# Reshaping a nanobody against an archaeal YhbY protein

An arginine on one helix of the target, a YhbY family RNA-binding protein from an Archaeoglobi archaeon, lay at the heart of the site, with greasy side chains nearby and an acidic strand alongside. None of these nanobodies was made or assayed, so every structure and binding effect here is a prediction.

The target, possibly one domain of the protein: MLRLCNTMNAIHSKPHVQIGKAGLSEGVIEEIKRQLEDRKVIKIRFMKSIAKKREVVDDLVREIAIRTGCEVEDIRGRTAVIRKVKKEV

The starting nanobody: QVQLVESGGGLVQPRGSLRLSCAASGFTFSNYLMSWYRQAPGKEREMVSTITSLGGWKNYSDSVKGRFTISRDNAKNTVYLHMNSLKPEDTAVYYCNAPQNSGIPWGQGTQVTVSS

The predicted pose of the binder on its target:
Amino acid sequence: MLRLCNTMNAIHSKPHVQIGKAGLSEGVIEEIKRQLEDRKVIKIRFMKSIAKKREVVDDLVREIAIRTGCEVEDIRGRTAVIRKVKKEV
Amino acid sequence: QVQLVESGGGLVQPRGSLRLSCAASGFTFSNYLMSWYRQAPGKEREMVSTITSLGGWKNYSDSVKGRFTISRDNAKNTVYLHMNSLKPEDTAVYYCNAPQNSGIPWGQGTQVTVSS
Repeated sequence: MLRLCNTMNAIHSKPHVQIGKAGLSEGVIEEIKRQLEDRKVIKIRFMKSIAKKREVVDDLVREIAIRTGCEVEDIRGRTAVIRKVKKEV
Repeated sequence: QVQLVESGGGLVQPRGSLRLSCAASGFTFSNYLMSWYRQAPGKEREMVSTITSLGGWKNYSDSVKGRFTISRDNAKNTVYLHMNSLKPEDTAVYYCNAPQNSGIPWGQGTQVTVSS
């Protein structure tokens, strides 16, 4: 129940990270990781300049999930809500 | 020992169906997103589909979207690839892996051959 509440709050919040034409640079990935540590659930917005088609959004989200270890909770338009996942011991 | 064992491949006619399985052992399977890959002769291995650790999100390459479905059963440490409307272009060795964990070795894969 708390997970669903946190996800709904993130869906309606301002984006915590915005990704533009510089793409998924090391700096962007590190920012996403830090935001996940701080907030557990965050909203990412993909600027139109990098994500003109839905397929591009899906590919970017997949790469983020792989590089940050997050779970993907929601994708709407050019936004994604992601959640921190426990690391392997 | 960490191990991934793919199975379910075979020879099928065009427009046929197959269900691939990938059994994982030696690591906490439910912590990881899982991906299916395939490698055709003379080509590099390519990602086909991905599923998050809890199954909440699934992604497909353009070449298989609408025809393939990825799923997982965390209680059985198994990820699946349901393949429908198979085409000769789908002929490849299929592998699973957990791309978030570089310590997981590739399995032997399972051969899928689509003939006329």

Numbering runs sequentially along each chain, without an antibody scheme. At the outset, the binder's M47, T50 and N59 surrounded that arginine, target R62, while W57 lay across it and the target's V61, V72 and I75. Binder residues 52 to 54 in CDR2 hydrogen-bonded to target E71, and L33, P99 and Q100 covered target I66. Each variant was compared with the working design, the best one up to that point.

## T50D/T52S

Predicted affinity rose with T50D/T52S in CDR2. Binder T50 had only rested against target R62, whereas aspartate added a salt bridge, and framework Y37 gained a hydrogen bond to the arginine as N59 lost one. S52 gave up threonine's hydrogen bond to target E71 in this model. The charge pairing was the likelier benefit, though neither substitution was tried alone. Both entered the working design.

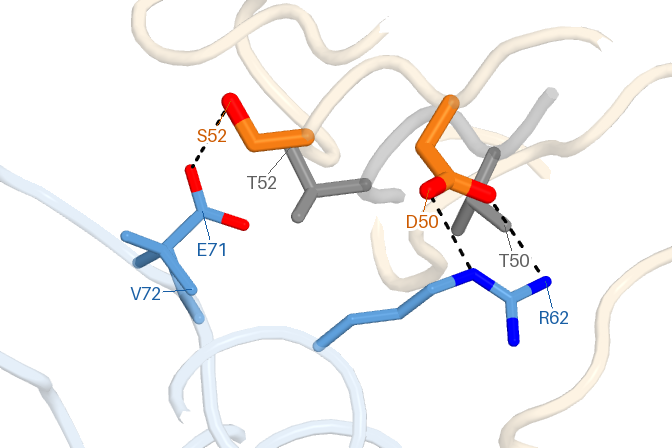
T50D and T52S beside target R62, E71 and V72, with old side chains gray, new ones orange and target residues blue. Each close-up shows one of several predicted models, with close polar atoms joined by dashes; the text follows the consensus of the predictions, so the two can differ.

## N31V/S53Y

N31V/S53Y was predicted to weaken binding sharply, and no reliable pose emerged. Binder N31 in CDR1 had leaned on target V85, while S53 in CDR2 had held target E71 through both backbone and side chain. A tyrosine ring may not fit where that small hydroxyl did, but valine could share the blame.

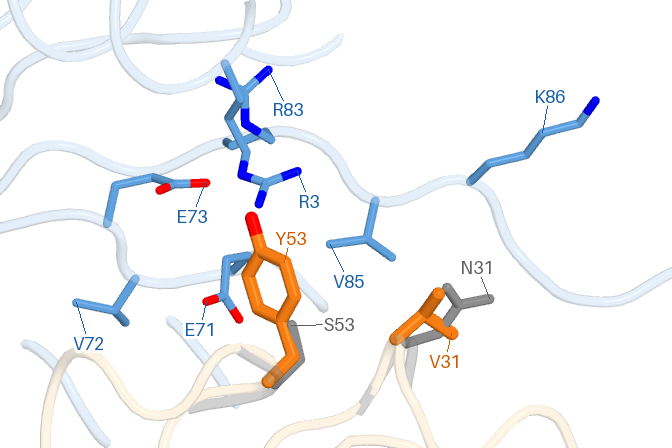
S53Y and N31V laid onto the earlier pose, near target E71, E73 and V85.

## Y32L/L54Y

With Y32L/L54Y, predicted affinity fell steeply. Binder Y32 in CDR1 had only grazed target E88, and L54 in CDR2 had bonded to target E71 through its backbone, which tyrosine could in principle also do. These contacts did not explain why the variant could not be placed with confidence.

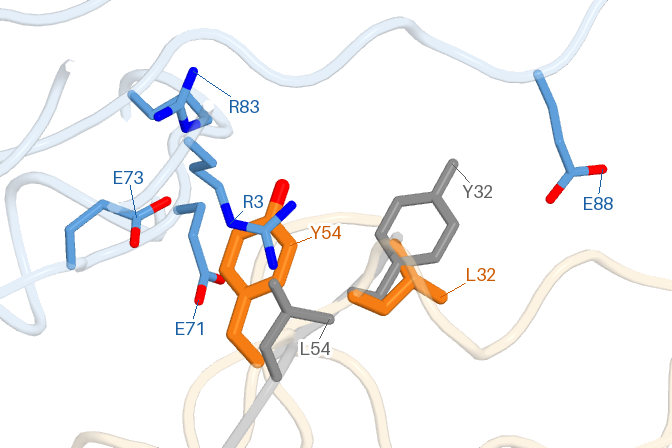
L54Y and Y32L superimposed on the earlier pose, near target E71, E73 and E88.

## Y32D/S52E

Y32D/S52E also brought a large drop in predicted affinity, leaving the pose uncertain. Binder Y32 had sat near target E88, and S52 near E71 and V72. Each substitution thus put an acid beside a target glutamate, making repulsion a plausible cause.

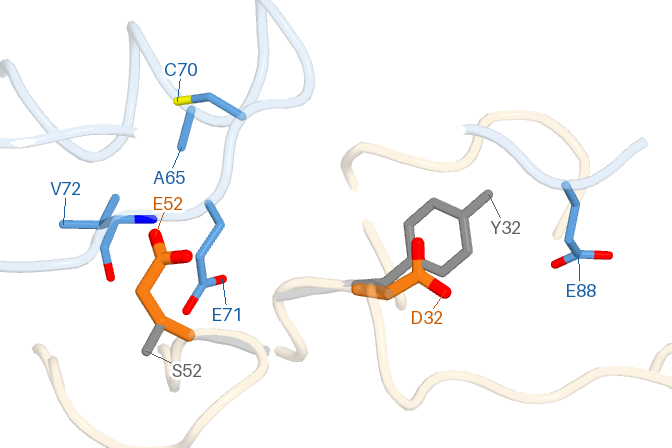
S52E and Y32D placed on the earlier pose, with target E71, V72 and E88.

## S35A/S52N

Binding was predicted to weaken greatly with S35A/S52N, which gave no convincing complex. Both binder serines had made only glancing contact, S35 with target R62 and S52 with E71 and V72. Asparagine added no charge, so limited room at position 52 was one possibility, and the missing hydroxyl at 35 another.

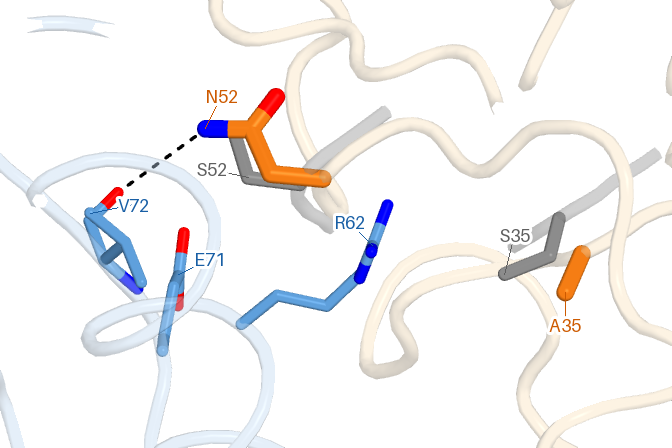
S52N and S35A with target R62, E71 and V72.

## F27Y/P99D

Predicted affinity plunged with F27Y/P99D, and the model settled on no trustworthy pose. Binder F27 in CDR1 had merely brushed target E88, but P99 in CDR3 had rested on target I66. Aspartate would be a poor partner for that hydrophobic side chain and would loosen the loop, although F27Y may have contributed.

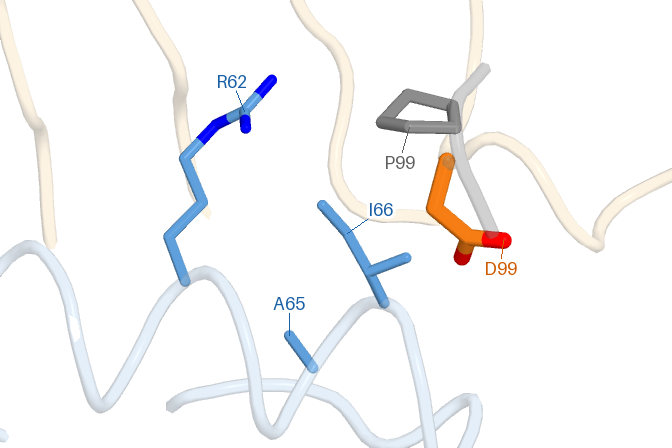
P99D near target R62, A65 and I66.

## D50T/W57Y

D50T/W57Y was predicted to weaken binding severely, with the pose left unresolved. Reverting binder D50 removed the charge that paired with target R62. W57 had hydrogen-bonded to target D58 and covered D58, V61, R62, V72 and I75. Since the starting design had docked with T50, the smaller ring may well have added to the damage.

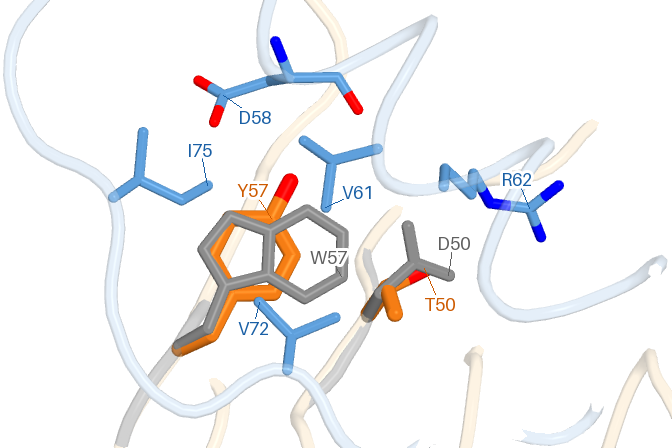
W57Y and D50T overlaid on the earlier pose, with target D58, V61, R62, V72 and I75.

## S35N/S53Y

A steep fall in predicted affinity followed S35N/S53Y, again without a dependable pose. Asparagine enlarged binder position 35, on the fringe of target R62, and tyrosine replaced the serine bonded to target E71. This repeat of S53Y with a different partner strengthened the suspicion against it without isolating it.

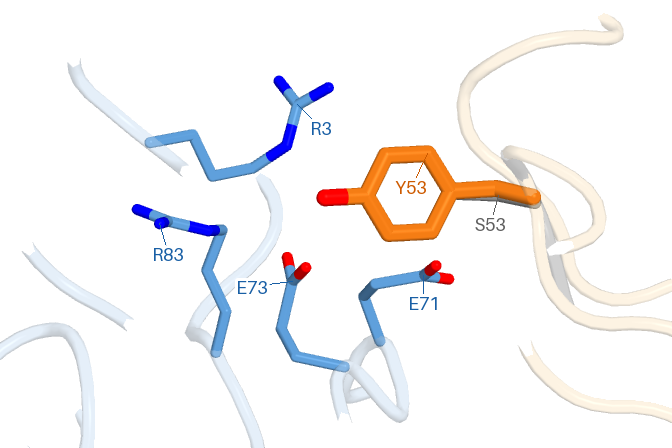
S53Y laid onto the earlier pose, near target R3, E71, E73 and R83.

## N31D/D50T/L54S

For N31D/D50T/L54S, predicted affinity fell a long way and no clear pose remained. The binder lost the acid facing target R62, gained one beside target V85, and shrank the residue whose backbone had held E71. Losing the salt bridge was an obvious suspect, but the effects could not be separated.

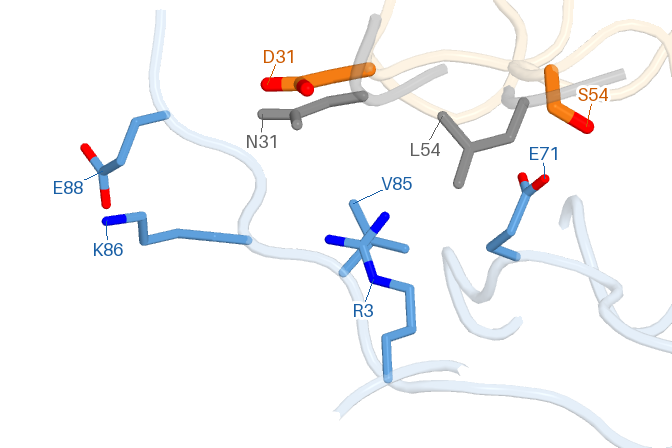
N31D and L54S near target E71, V85, K86 and E88.

## N31T

N31T alone was predicted to strengthen binding. Where binder N31 had rested on target V85, T31 made a backbone hydrogen bond to K87, further along the target's C-terminal tail. Binder Y32 also settled against K87, and Q100 hydrogen-bonded to it. The branched threonine perhaps positioned CDR1 better against the tail, and it was carried forward.

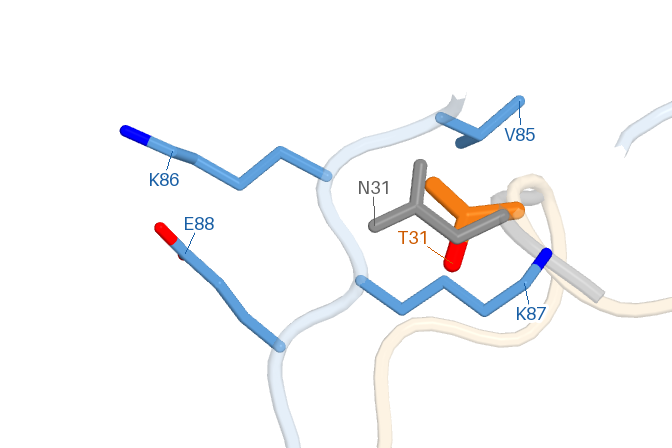
N31T beside target V85, K86, K87 and E88.

## L33M/G56R/S102P

Predicted affinity rose again with L33M/G56R/S102P. In CDR1, L33 had scarcely reached target A65, while the longer, flexible methionine lay against R62 and I66. In CDR2, arginine turned a position with no lasting contact into a salt bridge with target E73. Position 102 in CDR3 stayed clear of the target, and binder W57 lost its packing against D58. All three substitutions joined the working design, their shares of the gain unknown.

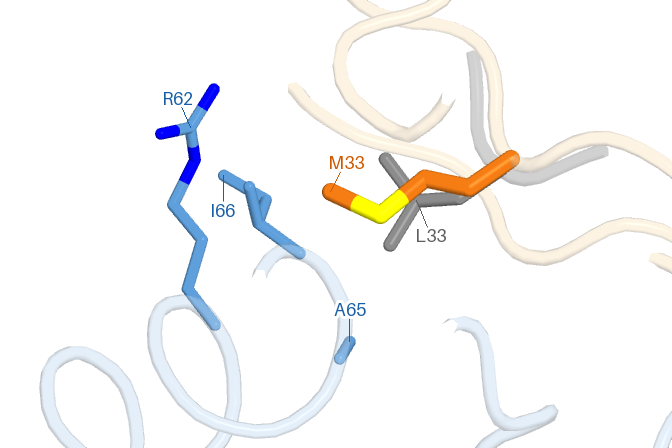
L33M with target R62, A65 and I66.

## D50W

By itself, D50W made predicted affinity fall sharply. Tryptophan still lay against target R62 but could not form a salt bridge. Binder Y37 lost its hydrogen bond to R62, S53 lost its backbone bond to E71, and W57 shifted from target V61 toward E73 and D74. The bulky neutral ring apparently both removed a charge pair and displaced its neighbors.

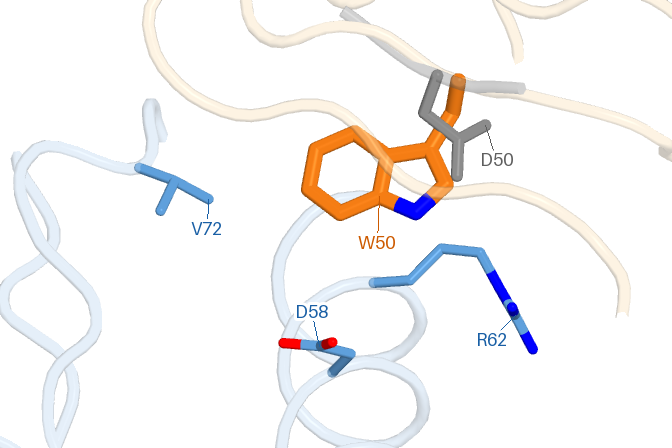
D50W with target D58, R62 and V72.

## K58T

K58T left predicted affinity essentially unchanged. Neither lysine nor threonine at this CDR2 position made steady contact with the target. Binder T28 gained packing against target E88, and R56 against E73, to no clear benefit, so the working design stayed as it was.

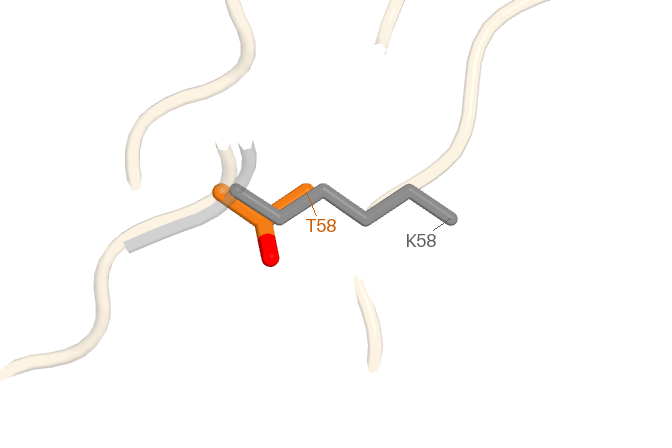
K58T, with no target residue close enough to draw.

## T28K/D50Q/L54N

T28K/D50Q/L54N was predicted to weaken binding drastically, and the pose became unreliable. Binder T28 in CDR1 had hydrogen-bonded to the backbone of target E88, D50 had paired with R62, and L54's backbone had held E71. Glutamine can hydrogen-bond to arginine but lacks the opposite charge, a possible cause among three simultaneous changes.

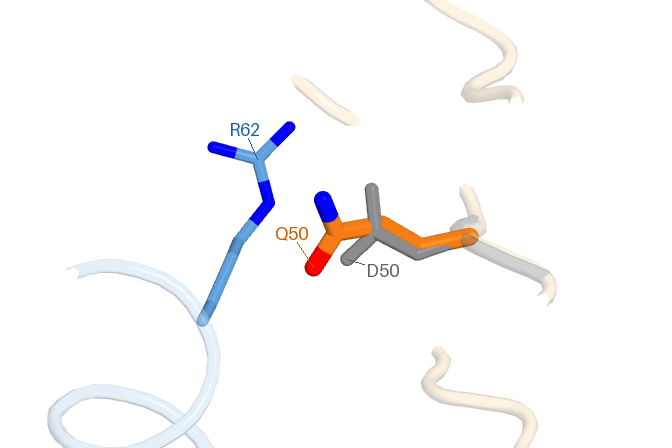
D50Q superimposed on the earlier pose, beside target R62.

## G26K/R56P/P99S

Predicted affinity dropped heavily with G26K/R56P/P99S, which yielded no credible pose. Binder G26 had been only marginally near target V89. Proline at 56 removed the charge facing target E73 and may have distorted CDR2, while serine at 99 offered I66 less hydrophobic surface than proline had.

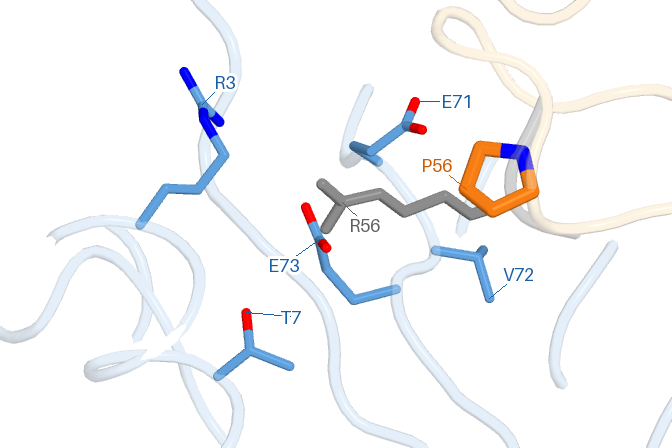
R56P placed on the earlier pose, near target E71, V72 and E73.

## T31L/S52M/R56Y

T31L/S52M/R56Y caused a large fall in predicted affinity, and the nanobody docked differently. In the working design, T31 had bonded to target K87, S52 by now to E71, and R56 to E73. In the new pose, L31 skimmed target R62 and I66, M52 lay on L24, D59, L60 and E63, and Y56 met E55, V56 and D59. Those contacts evidently did not make up for the polar ones lost.

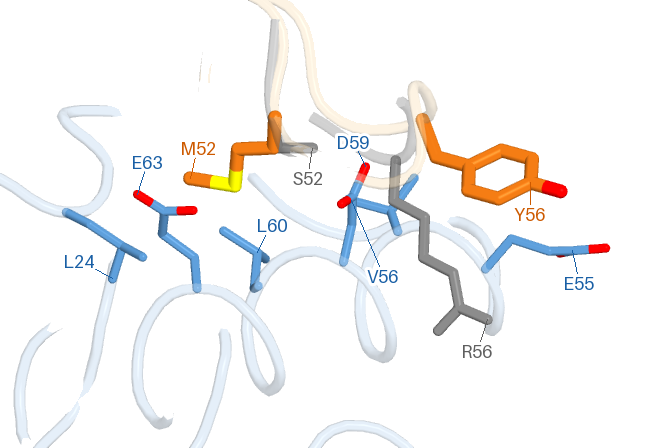
R56Y and S52M, with the old binder laid onto the new pose, near target L24, E55, V56, D59, L60 and E63.

## F27Y/G103D

Binding was predicted to weaken markedly with F27Y/G103D. Binder F27 had just brushed target V89, tyrosine made no steady contact, and position 103 in CDR3 had none before or after. The contacts did not account for so large a loss, though replacing glycine might have strained the loop.

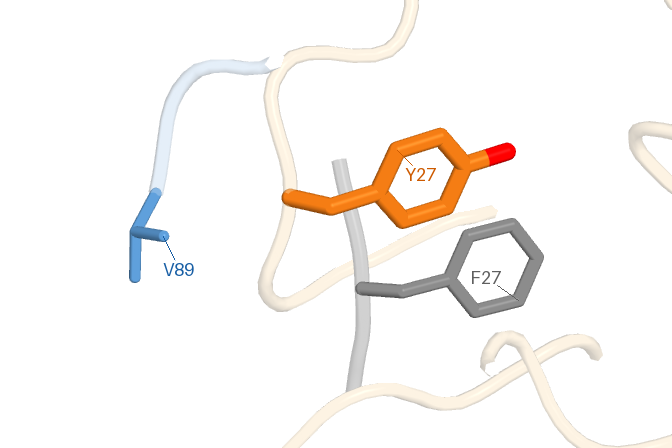
F27Y near target V89.

## Y32I/N59D/P99L

Y32I/N59D/P99L sent predicted affinity far down, with no well-defined pose. Binder Y32 had lain against target K87, P99 against I66, and N59 at the edge of D58 and R62. Leucine kept position 99 hydrophobic, so proline's shape may have mattered, but the lost aromatic ring or a new acid near target D58 could equally be responsible.

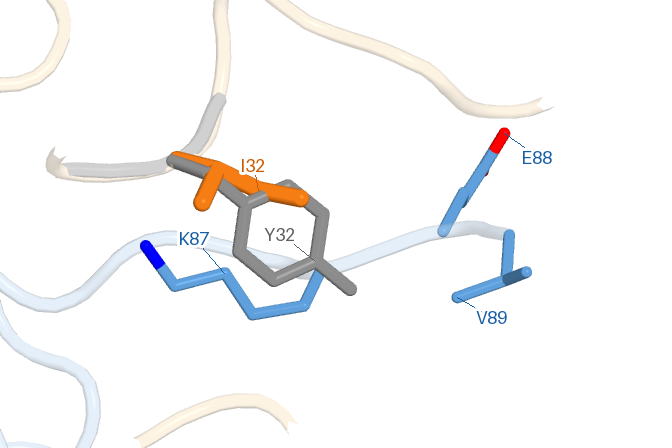
Y32I overlaid on the earlier pose, with target K87, E88 and V89.

## K58T/N101D

Predicted affinity rose with K58T/N101D, and both were kept. Binder T58 still had no steady target contact, while position 101 in CDR3 went from none to a light touch on target V89. Binder F27 now packed against V89, and R56 against E73. Because K58T alone had been neutral, N101D probably supplied the gain, alone or in combination, perhaps by helping to seat the target's tail.

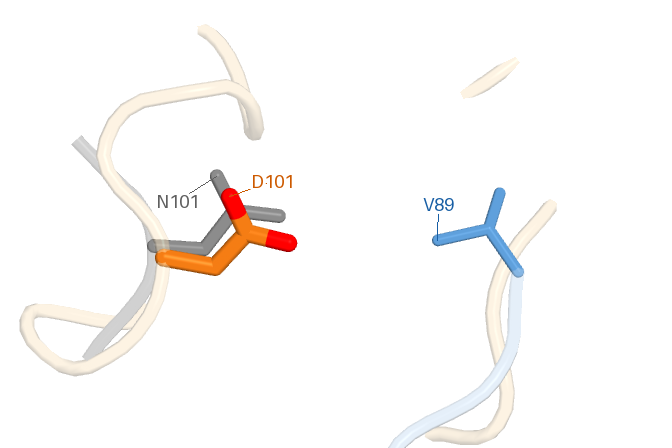
N101D near target V89.

## The resulting design

That variant was the best overall, with a confidently modelled interface and predicted binding far stronger than at the start. It carried N31T/L33M/T50D/T52S/G56R/K58T/N101D/S102P.

Its sequence: QVQLVESGGGLVQPRGSLRLSCAASGFTFSTYMMSWYRQAPGKEREMVSDISSLGRWTNYSDSVKGRFTISRDNAKNTVYLHMNSLKPEDTAVYYCNAPQDPGIPWGQGTQVTVSS

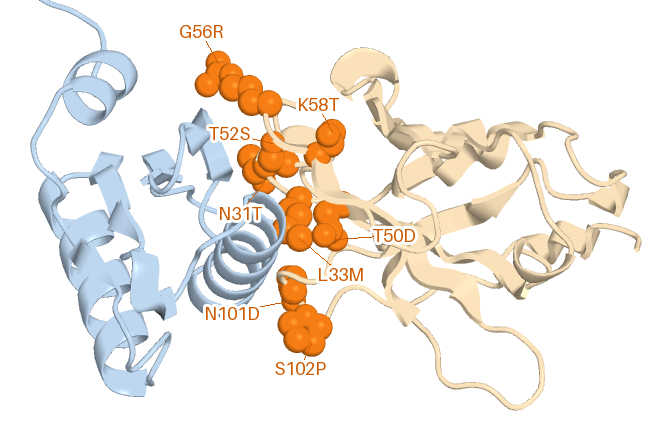
The whole final complex, with the target pale blue, the binder pale orange and side chains that differ from the start as orange spheres.

## What this target wants

The predictions favored a compact acid at binder position 50 to pair with target R62, supported by Y37 and M47. Around it they favored hydrophobic cover, with W57 across target V61, R62, V72 and I75, and M33 and P99 on I66.

Along the acidic strand, the preferred design had small serines at 52 and 53, hydrogen bonds from S53 and the L54 backbone to target E71, and arginine at 56 opposite E73. Its framework K65 also paired with target E55. The target's tail was held by threonines at 28 and 31 for hydrogen bonds, aromatic rings at 27 and 32 for packing, and Q100, which bridged target K87 and the backbone of A65 and C70.

The predictions disfavored tryptophan at binder position 50 most directly. Variants that otherwise removed that acid, enlarged 52 or 53, or replaced Y32, L54, W57 or P99 also fared badly, as did those with F27Y. These substitutions always came with others, so they are best treated as cautions about each position.